# Shaping a minibinder against lambda head decoration protein D

The starting design is an 86-residue minibinder that lays its N-terminal loop along a strand of bacteriophage lambda head decoration protein D and rests its own sheet against the neighboring surface. All structures and binding effects here are computed, and none has been checked by experiment.

Target sequence: MANDRNTPRRDGLGLRLPVAAGVRLYAGRMVGVNADGNAVPGGSPAAVAIVGIAQEQIDNRDGTAGAQSIDVRRGTFQLKPAAAGITLAAYGKRVKATDDESVALVGEDAAAIVAGTVRDVDADGVWVEF

Starting binder sequence: QKYYRLAPMTFDPKTGILKDKDGKEVKISEKSLAKLLKQAKKYKKEGYSYKVMGSVADDDDDDDDDIFLLFAVDKKGKTVKAATLN

The binder's Y4 makes backbone hydrogen bonds with the target's G14 and R16, with Y3 and L6 packing on either side. Binder F71 and T79 sit by target V48, while binder I67 and N86 reach target L13.

Each variant is compared with the reference, the best design so far. Mutations always name binder residues, and the residues they contact belong to the target.

## The N-terminal loop and the sheet

What follows from L6F and K81R? L6, in the N-terminal loop, packs on L15 and L17 and bonds to R16 through its backbone, while K81 in strand 5 grazes V48. The pair is predicted to be very harmful, and no reliable pose emerges. A ring may crowd the leucines, though K81R could also contribute.

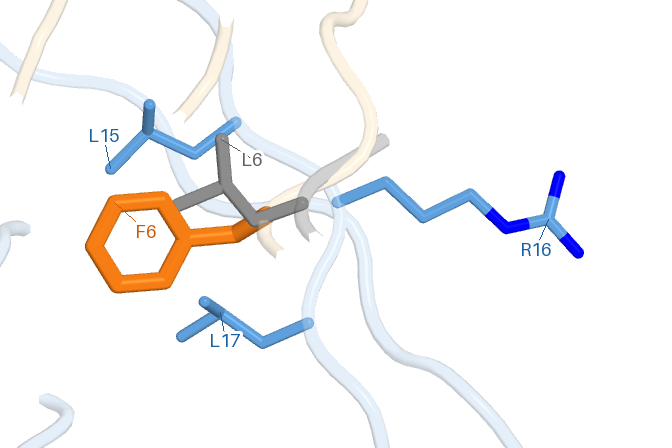
L6F beside target L15, R16 and L17, with the old side chain gray, the new one orange and target residues blue. Throughout, dashed lines are the polar contacts of just the one model drawn; only those that persist from model to model count as bonds in the text.

How do V80Y, T84E and N86E fare? In strand 5, V80 brushes V48 and I113, and T84 brushes R74; the terminal N86 packs on L13 and makes a backbone hydrogen bond to R10. By the model, this variant is far less likely to bind and has no dependable placement. Glutamates could complement the arginines, but any such benefit may be outweighed by tyrosine's bulk or the cost of burying charge.

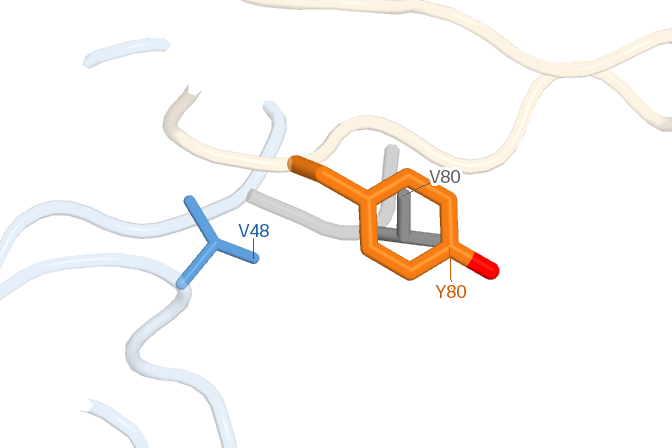
V80Y near target V48, laid onto the reference pose.

What about L6K with A82L? L6 lies against L15 and L17, and A82 in strand 5 only skims V48 and A49. The variant is far inferior by the score, with its position unresolved. Lysine brings charge to a greasy patch and leucine needs more room than alanine, so either could be responsible.

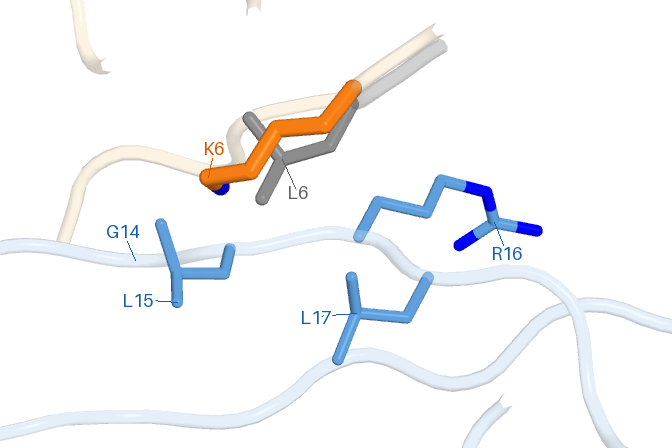
L6K near target G14, L15, R16 and L17, laid onto the reference pose.

What happens with M53A, L69F and T79S? M53 in strand 3 packs on G37, L69 in strand 4 lightly meets L17 and V51, and the loop residue T79 rests on A35 and V48. These mutations are predicted to be strongly harmful, leaving no credible complex. Trimming two side chains while enlarging another plausibly spoils the fit of the sheet.

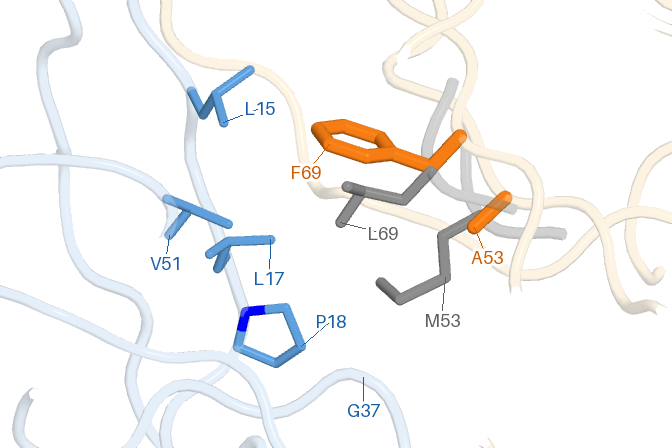
L69F and M53A with target L15, L17, P18, G37 and V51, laid onto the reference pose.

## Around the target's N-terminal segment

What do D65E and T84V change? D65, in an acidic loop, makes only glancing contact with R10, as T84 does with R74. The variant is more likely to bind, by the model, and becomes the reference. E65 forms a salt bridge with R10 and packs on L13, while V84 packs on R74. Glutamate's extra reach and valine's nonpolar surface may both help.

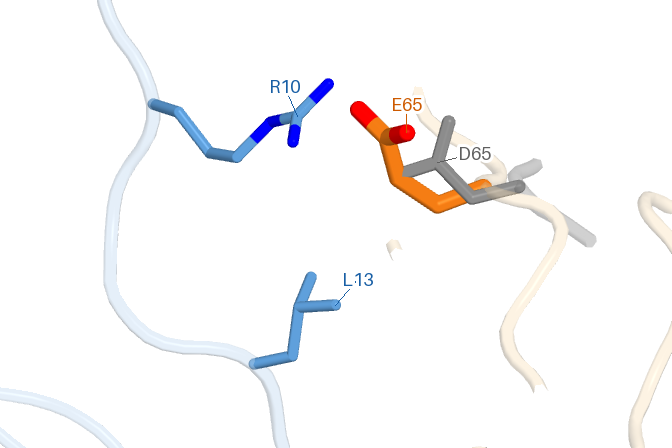
D65E with target R10 and L13.

How does the design respond to Y3W, I67L and N86Q? Y3 covers G14, L15, Q55 and D71; I67 in strand 4 packs on L13 and L15, and N86 on L13. The result is much inferior by the score, and the binder cannot be placed with confidence. Each residue keeps its chemical character, which suggests that shape matters here.

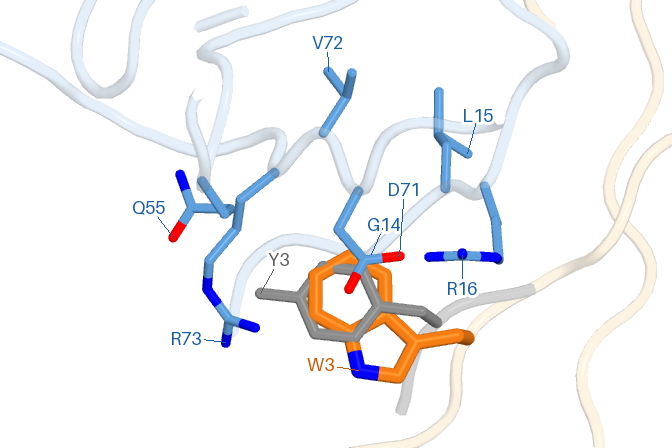
Y3W among target G14, L15, R16, Q55, D71, V72 and R73.

What if Y3W comes with Q1S instead? Q1 packs on R73, close to the patch under Y3. This combination is predicted to be harmful. W3 keeps the tyrosine's contacts and adds V72 and R73, but S1 scarcely reaches R73. Shortening the first residue may cost more than the wider ring supplies.

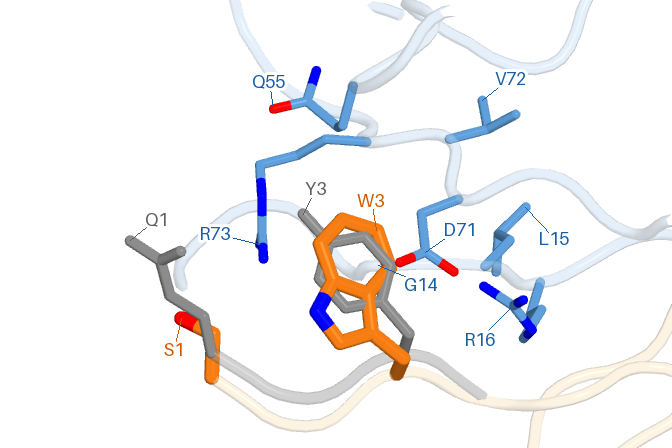
Y3W and Q1S with target G14, L15, R16, Q55, D71, V72 and R73.

Where do K2T, R5W and I67W lead? K2 skims G14 and R73, R5 packs on R16 despite their shared charge, and I67 sits on L13 and L15. The model finds the variant far less likely to bind and settles on no pose. Replacing R5 removes a possible repulsion, but the tryptophans may be too large for these sites.

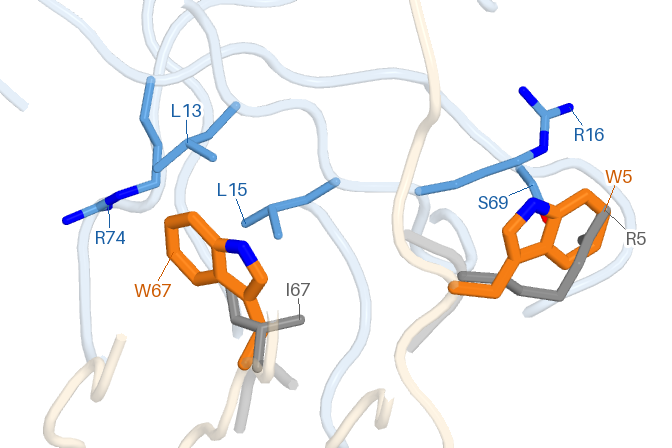
I67W and R5W with target L13, L15, R16, S69 and R74.

What comes of Y3W with M53K and D58E? Y3 still covers G14, L15, Q55 and D71, M53 rests on G37, and the loop residue D58 has no lasting contact. This variant is superior by the score, and all three mutations carry forward.

W3 touches the same residues as Y3, K53 hydrogen-bonds to the backbone of D36, and E58 stays free. Binder A82 gains packing on V48, and binder N86 a hydrogen bond to R74. The E65 salt bridge disappears, as do the hydrogen bonds from binder L6 to R16 and binder K51 to A35. Lysine's new bond may help, but these mixed changes single out no cause.

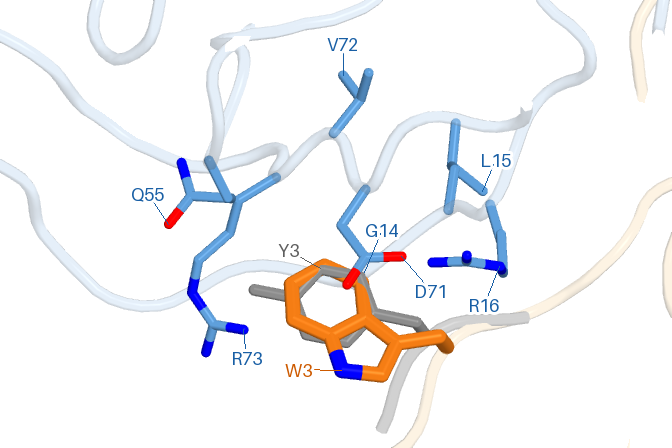
Y3W over target G14, L15, R16, Q55, D71, V72 and R73.

## The aromatic contacts and strand 5

What is the effect of W3Y, F71A and A82S? W3 lies on G14, L15, Q55 and D71, F71 in strand 4 packs on G37 and V48, and A82 both packs on V48 and bonds to its backbone. The set is predicted to be severely harmful, with no trustworthy pose. Tyrosine has served at position 3 before, so suspicion falls more on the lost F71 ring and the polar serine.

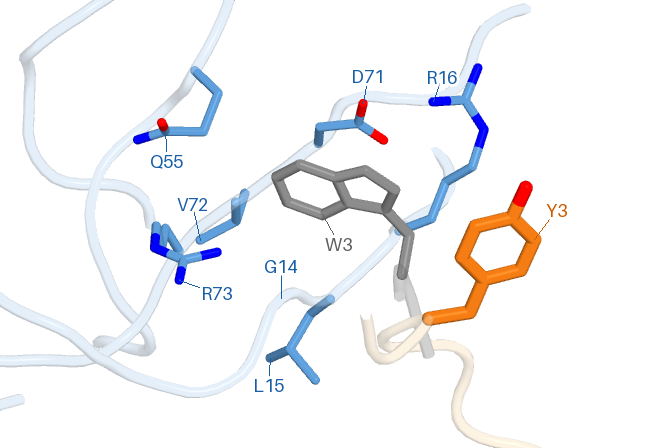
W3Y with target G14, L15, R16, Q55, D71, V72 and R73, laid onto the reference pose.

How do L6Q and K81E compare with the reference? L6 now packs only on L17, and K81 grazes V48. Binding is much less likely, by the model, and no clear arrangement appears. Glutamine may suit the nonpolar patch poorly, but the charge reversal at 81 prevents a firm conclusion.

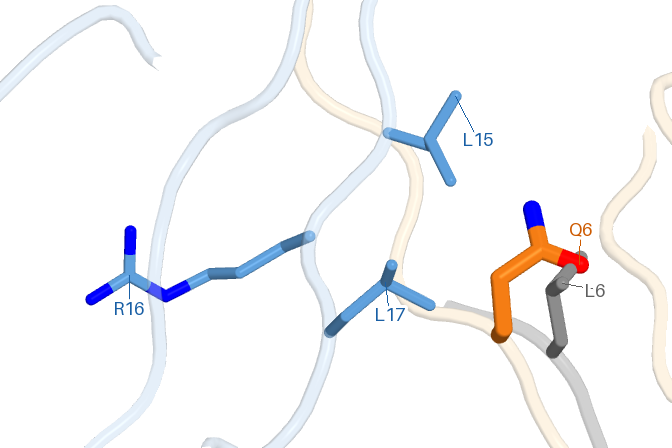
L6Q beside target L15, R16 and L17.

What do Q1H, D66F and V80M bring? Q1 packs on and hydrogen-bonds to R73, the loop residue D66 brushes L13, and V80 brushes V48. The variant is inferior by the score. H1 preserves the R73 interactions, F66 finds no stable partner, and M80 remains marginal. Binder E65 regains its salt bridge and I67 reaches R74, while N86 leaves L13. The contacts do not clearly explain the decline, though an exposed phenylalanine may be a liability.

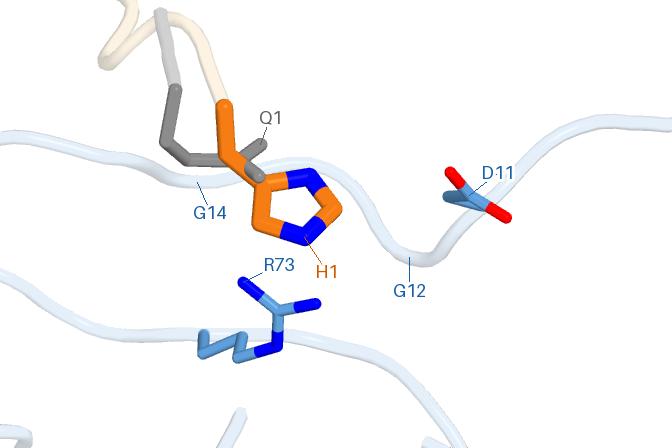
Q1H near target D11, G12, G14 and R73.

What results from E30K, T79V and V84F? E30 in helix 1 has no consistent target contact, T79 rests on A35 and V48, and V84 packs on R74. Together they are predicted to be helpful, and the variant becomes the reference.

F84 spans L13, L15 and R74, V79 keeps the threonine's partners, and K30 remains off the interface. The E65 salt bridge returns, although L6 loses its packing on L17, A82 its packing on V48, and N86 its bond to R74. A ring joining the leucines to the arginine is an appealing explanation, but its share is not isolated.

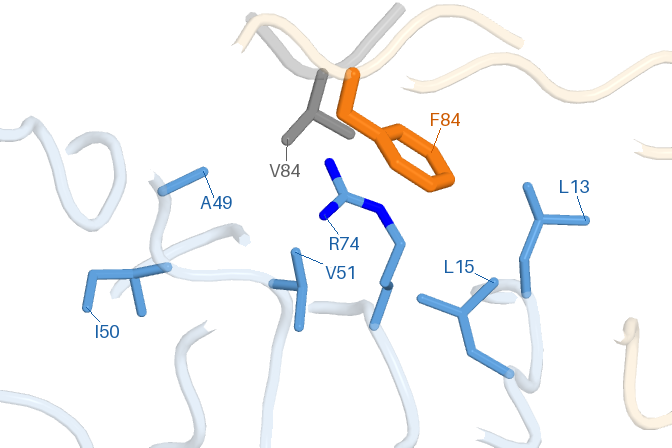
V84F among target L13, L15, A49, I50, V51 and R74.

How do F71L and F84Y perform? F71 sits on G37 and V48, and F84 on L13, L15 and R74. By the score the variant is far inferior, and its placement is uncertain. Leucine changes the shape presented to V48, while tyrosine may push a hydroxyl into nonpolar surroundings.

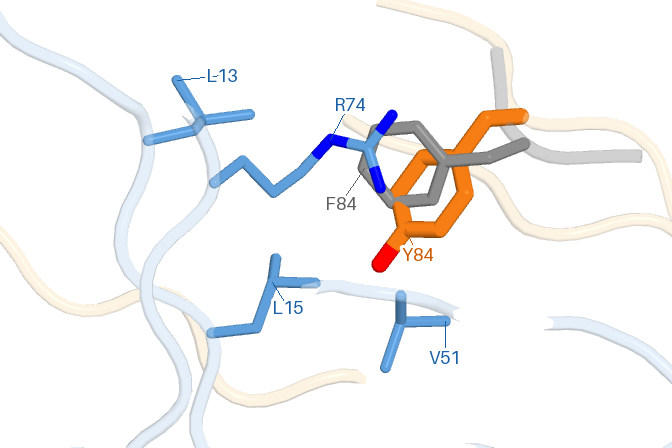
F84Y with target L13, L15, V51 and R74.

What happens on making E65D, I67V and A82M? E65 pairs with R10 and, like I67, packs on L13; A82 makes a backbone bond with V48. The variant is far less likely to bind, by the model, which offers no convincing pose. The shorter side chains may withdraw from L13, and methionine may obstruct the close approach of the backbones.

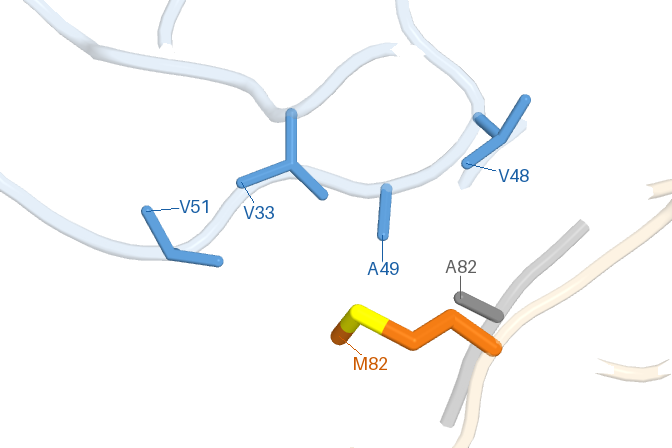
A82M near target V33, V48, A49 and V51.

What about W3K, Y4W and V80R? W3 spreads across G14, L15, Q55, D71, V72 and R73, Y4 pairs its backbone with G14 and R16, and V80 skims V48 and I113. The combination is predicted to be very harmful. K3 retains only D71, now with a salt bridge. W4 keeps the backbone bonds and adds L13, while R80 just brushes V48. The ion pair probably cannot replace a broad aromatic surface.

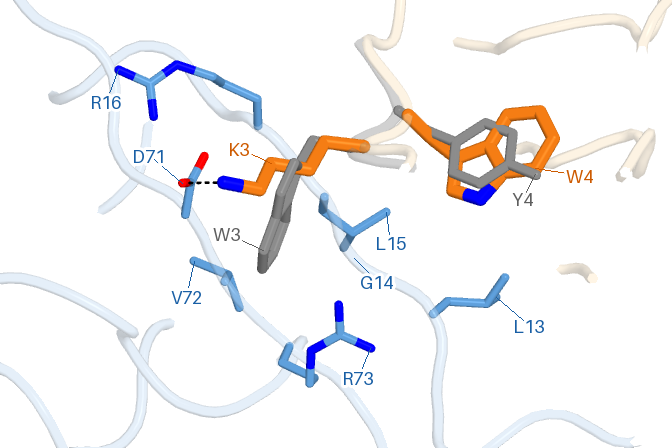
W3K and Y4W with target L13, G14, L15, R16, D71, V72 and R73.

What follows from W3Y with F71S? W3 occupies its patch from G14 to R73, and F71 packs on G37 and V48. The variant is less likely to bind, by the model. Y3 keeps the tryptophan's partners, but the pose shifts and S71 hydrogen-bonds to the backbone of A35. Binder Q1, L6 and A82 pick up G12, L17 and A35 respectively, while V79 and A82 let go of V48, and F84 of L13. The F71 ring probably helps seat the sheet on V48.

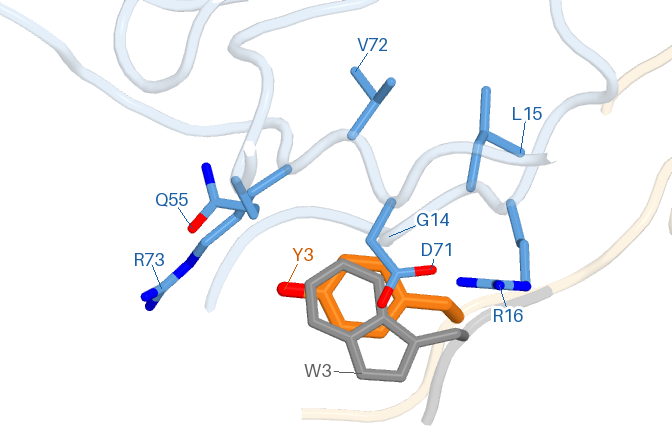
W3Y with target G14, L15, R16, Q55, D71, V72 and R73.

## What the target wants

The best design is the reference established by E30K, T79V and V84F. Relative to the start it carries Y3W, E30K, M53K, D58E, D65E, T79V and T84F. It is far superior by the score, with a confidently modeled interface.

Final binder sequence: QKWYRLAPMTFDPKTGILKDKDGKEVKISKKSLAKLLKQAKKYKKEGYSYKVKGSVAEDDDDDDEDIFLLFAVDKKGKVVKAAFLN

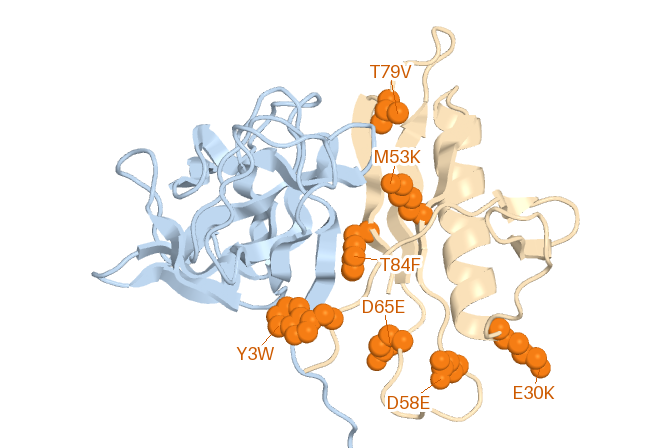
The final complex, with the target pale blue, the binder pale orange and side chains that differ from the start as orange spheres.

The predictions favor an aromatic residue at binder position 3 and backbone pairing from position 4 to target G14 and R16. Around target V48, they favor phenylalanine at 71, valine at 79 and a small alanine at 82. Around target L13, they favor isoleucine at 67, phenylalanine at 84 and a glutamate at 65 that reaches R10. Lysine at 53 offers a hydrogen bond to the target's D36 backbone.

They disfavor variants that replace binder L6 or I67, enlarge 80 or 82, remove the ring at 71, or trade the ring at 3 for a charge. Because every variant combines mutations, these preferences are inferences about individual positions.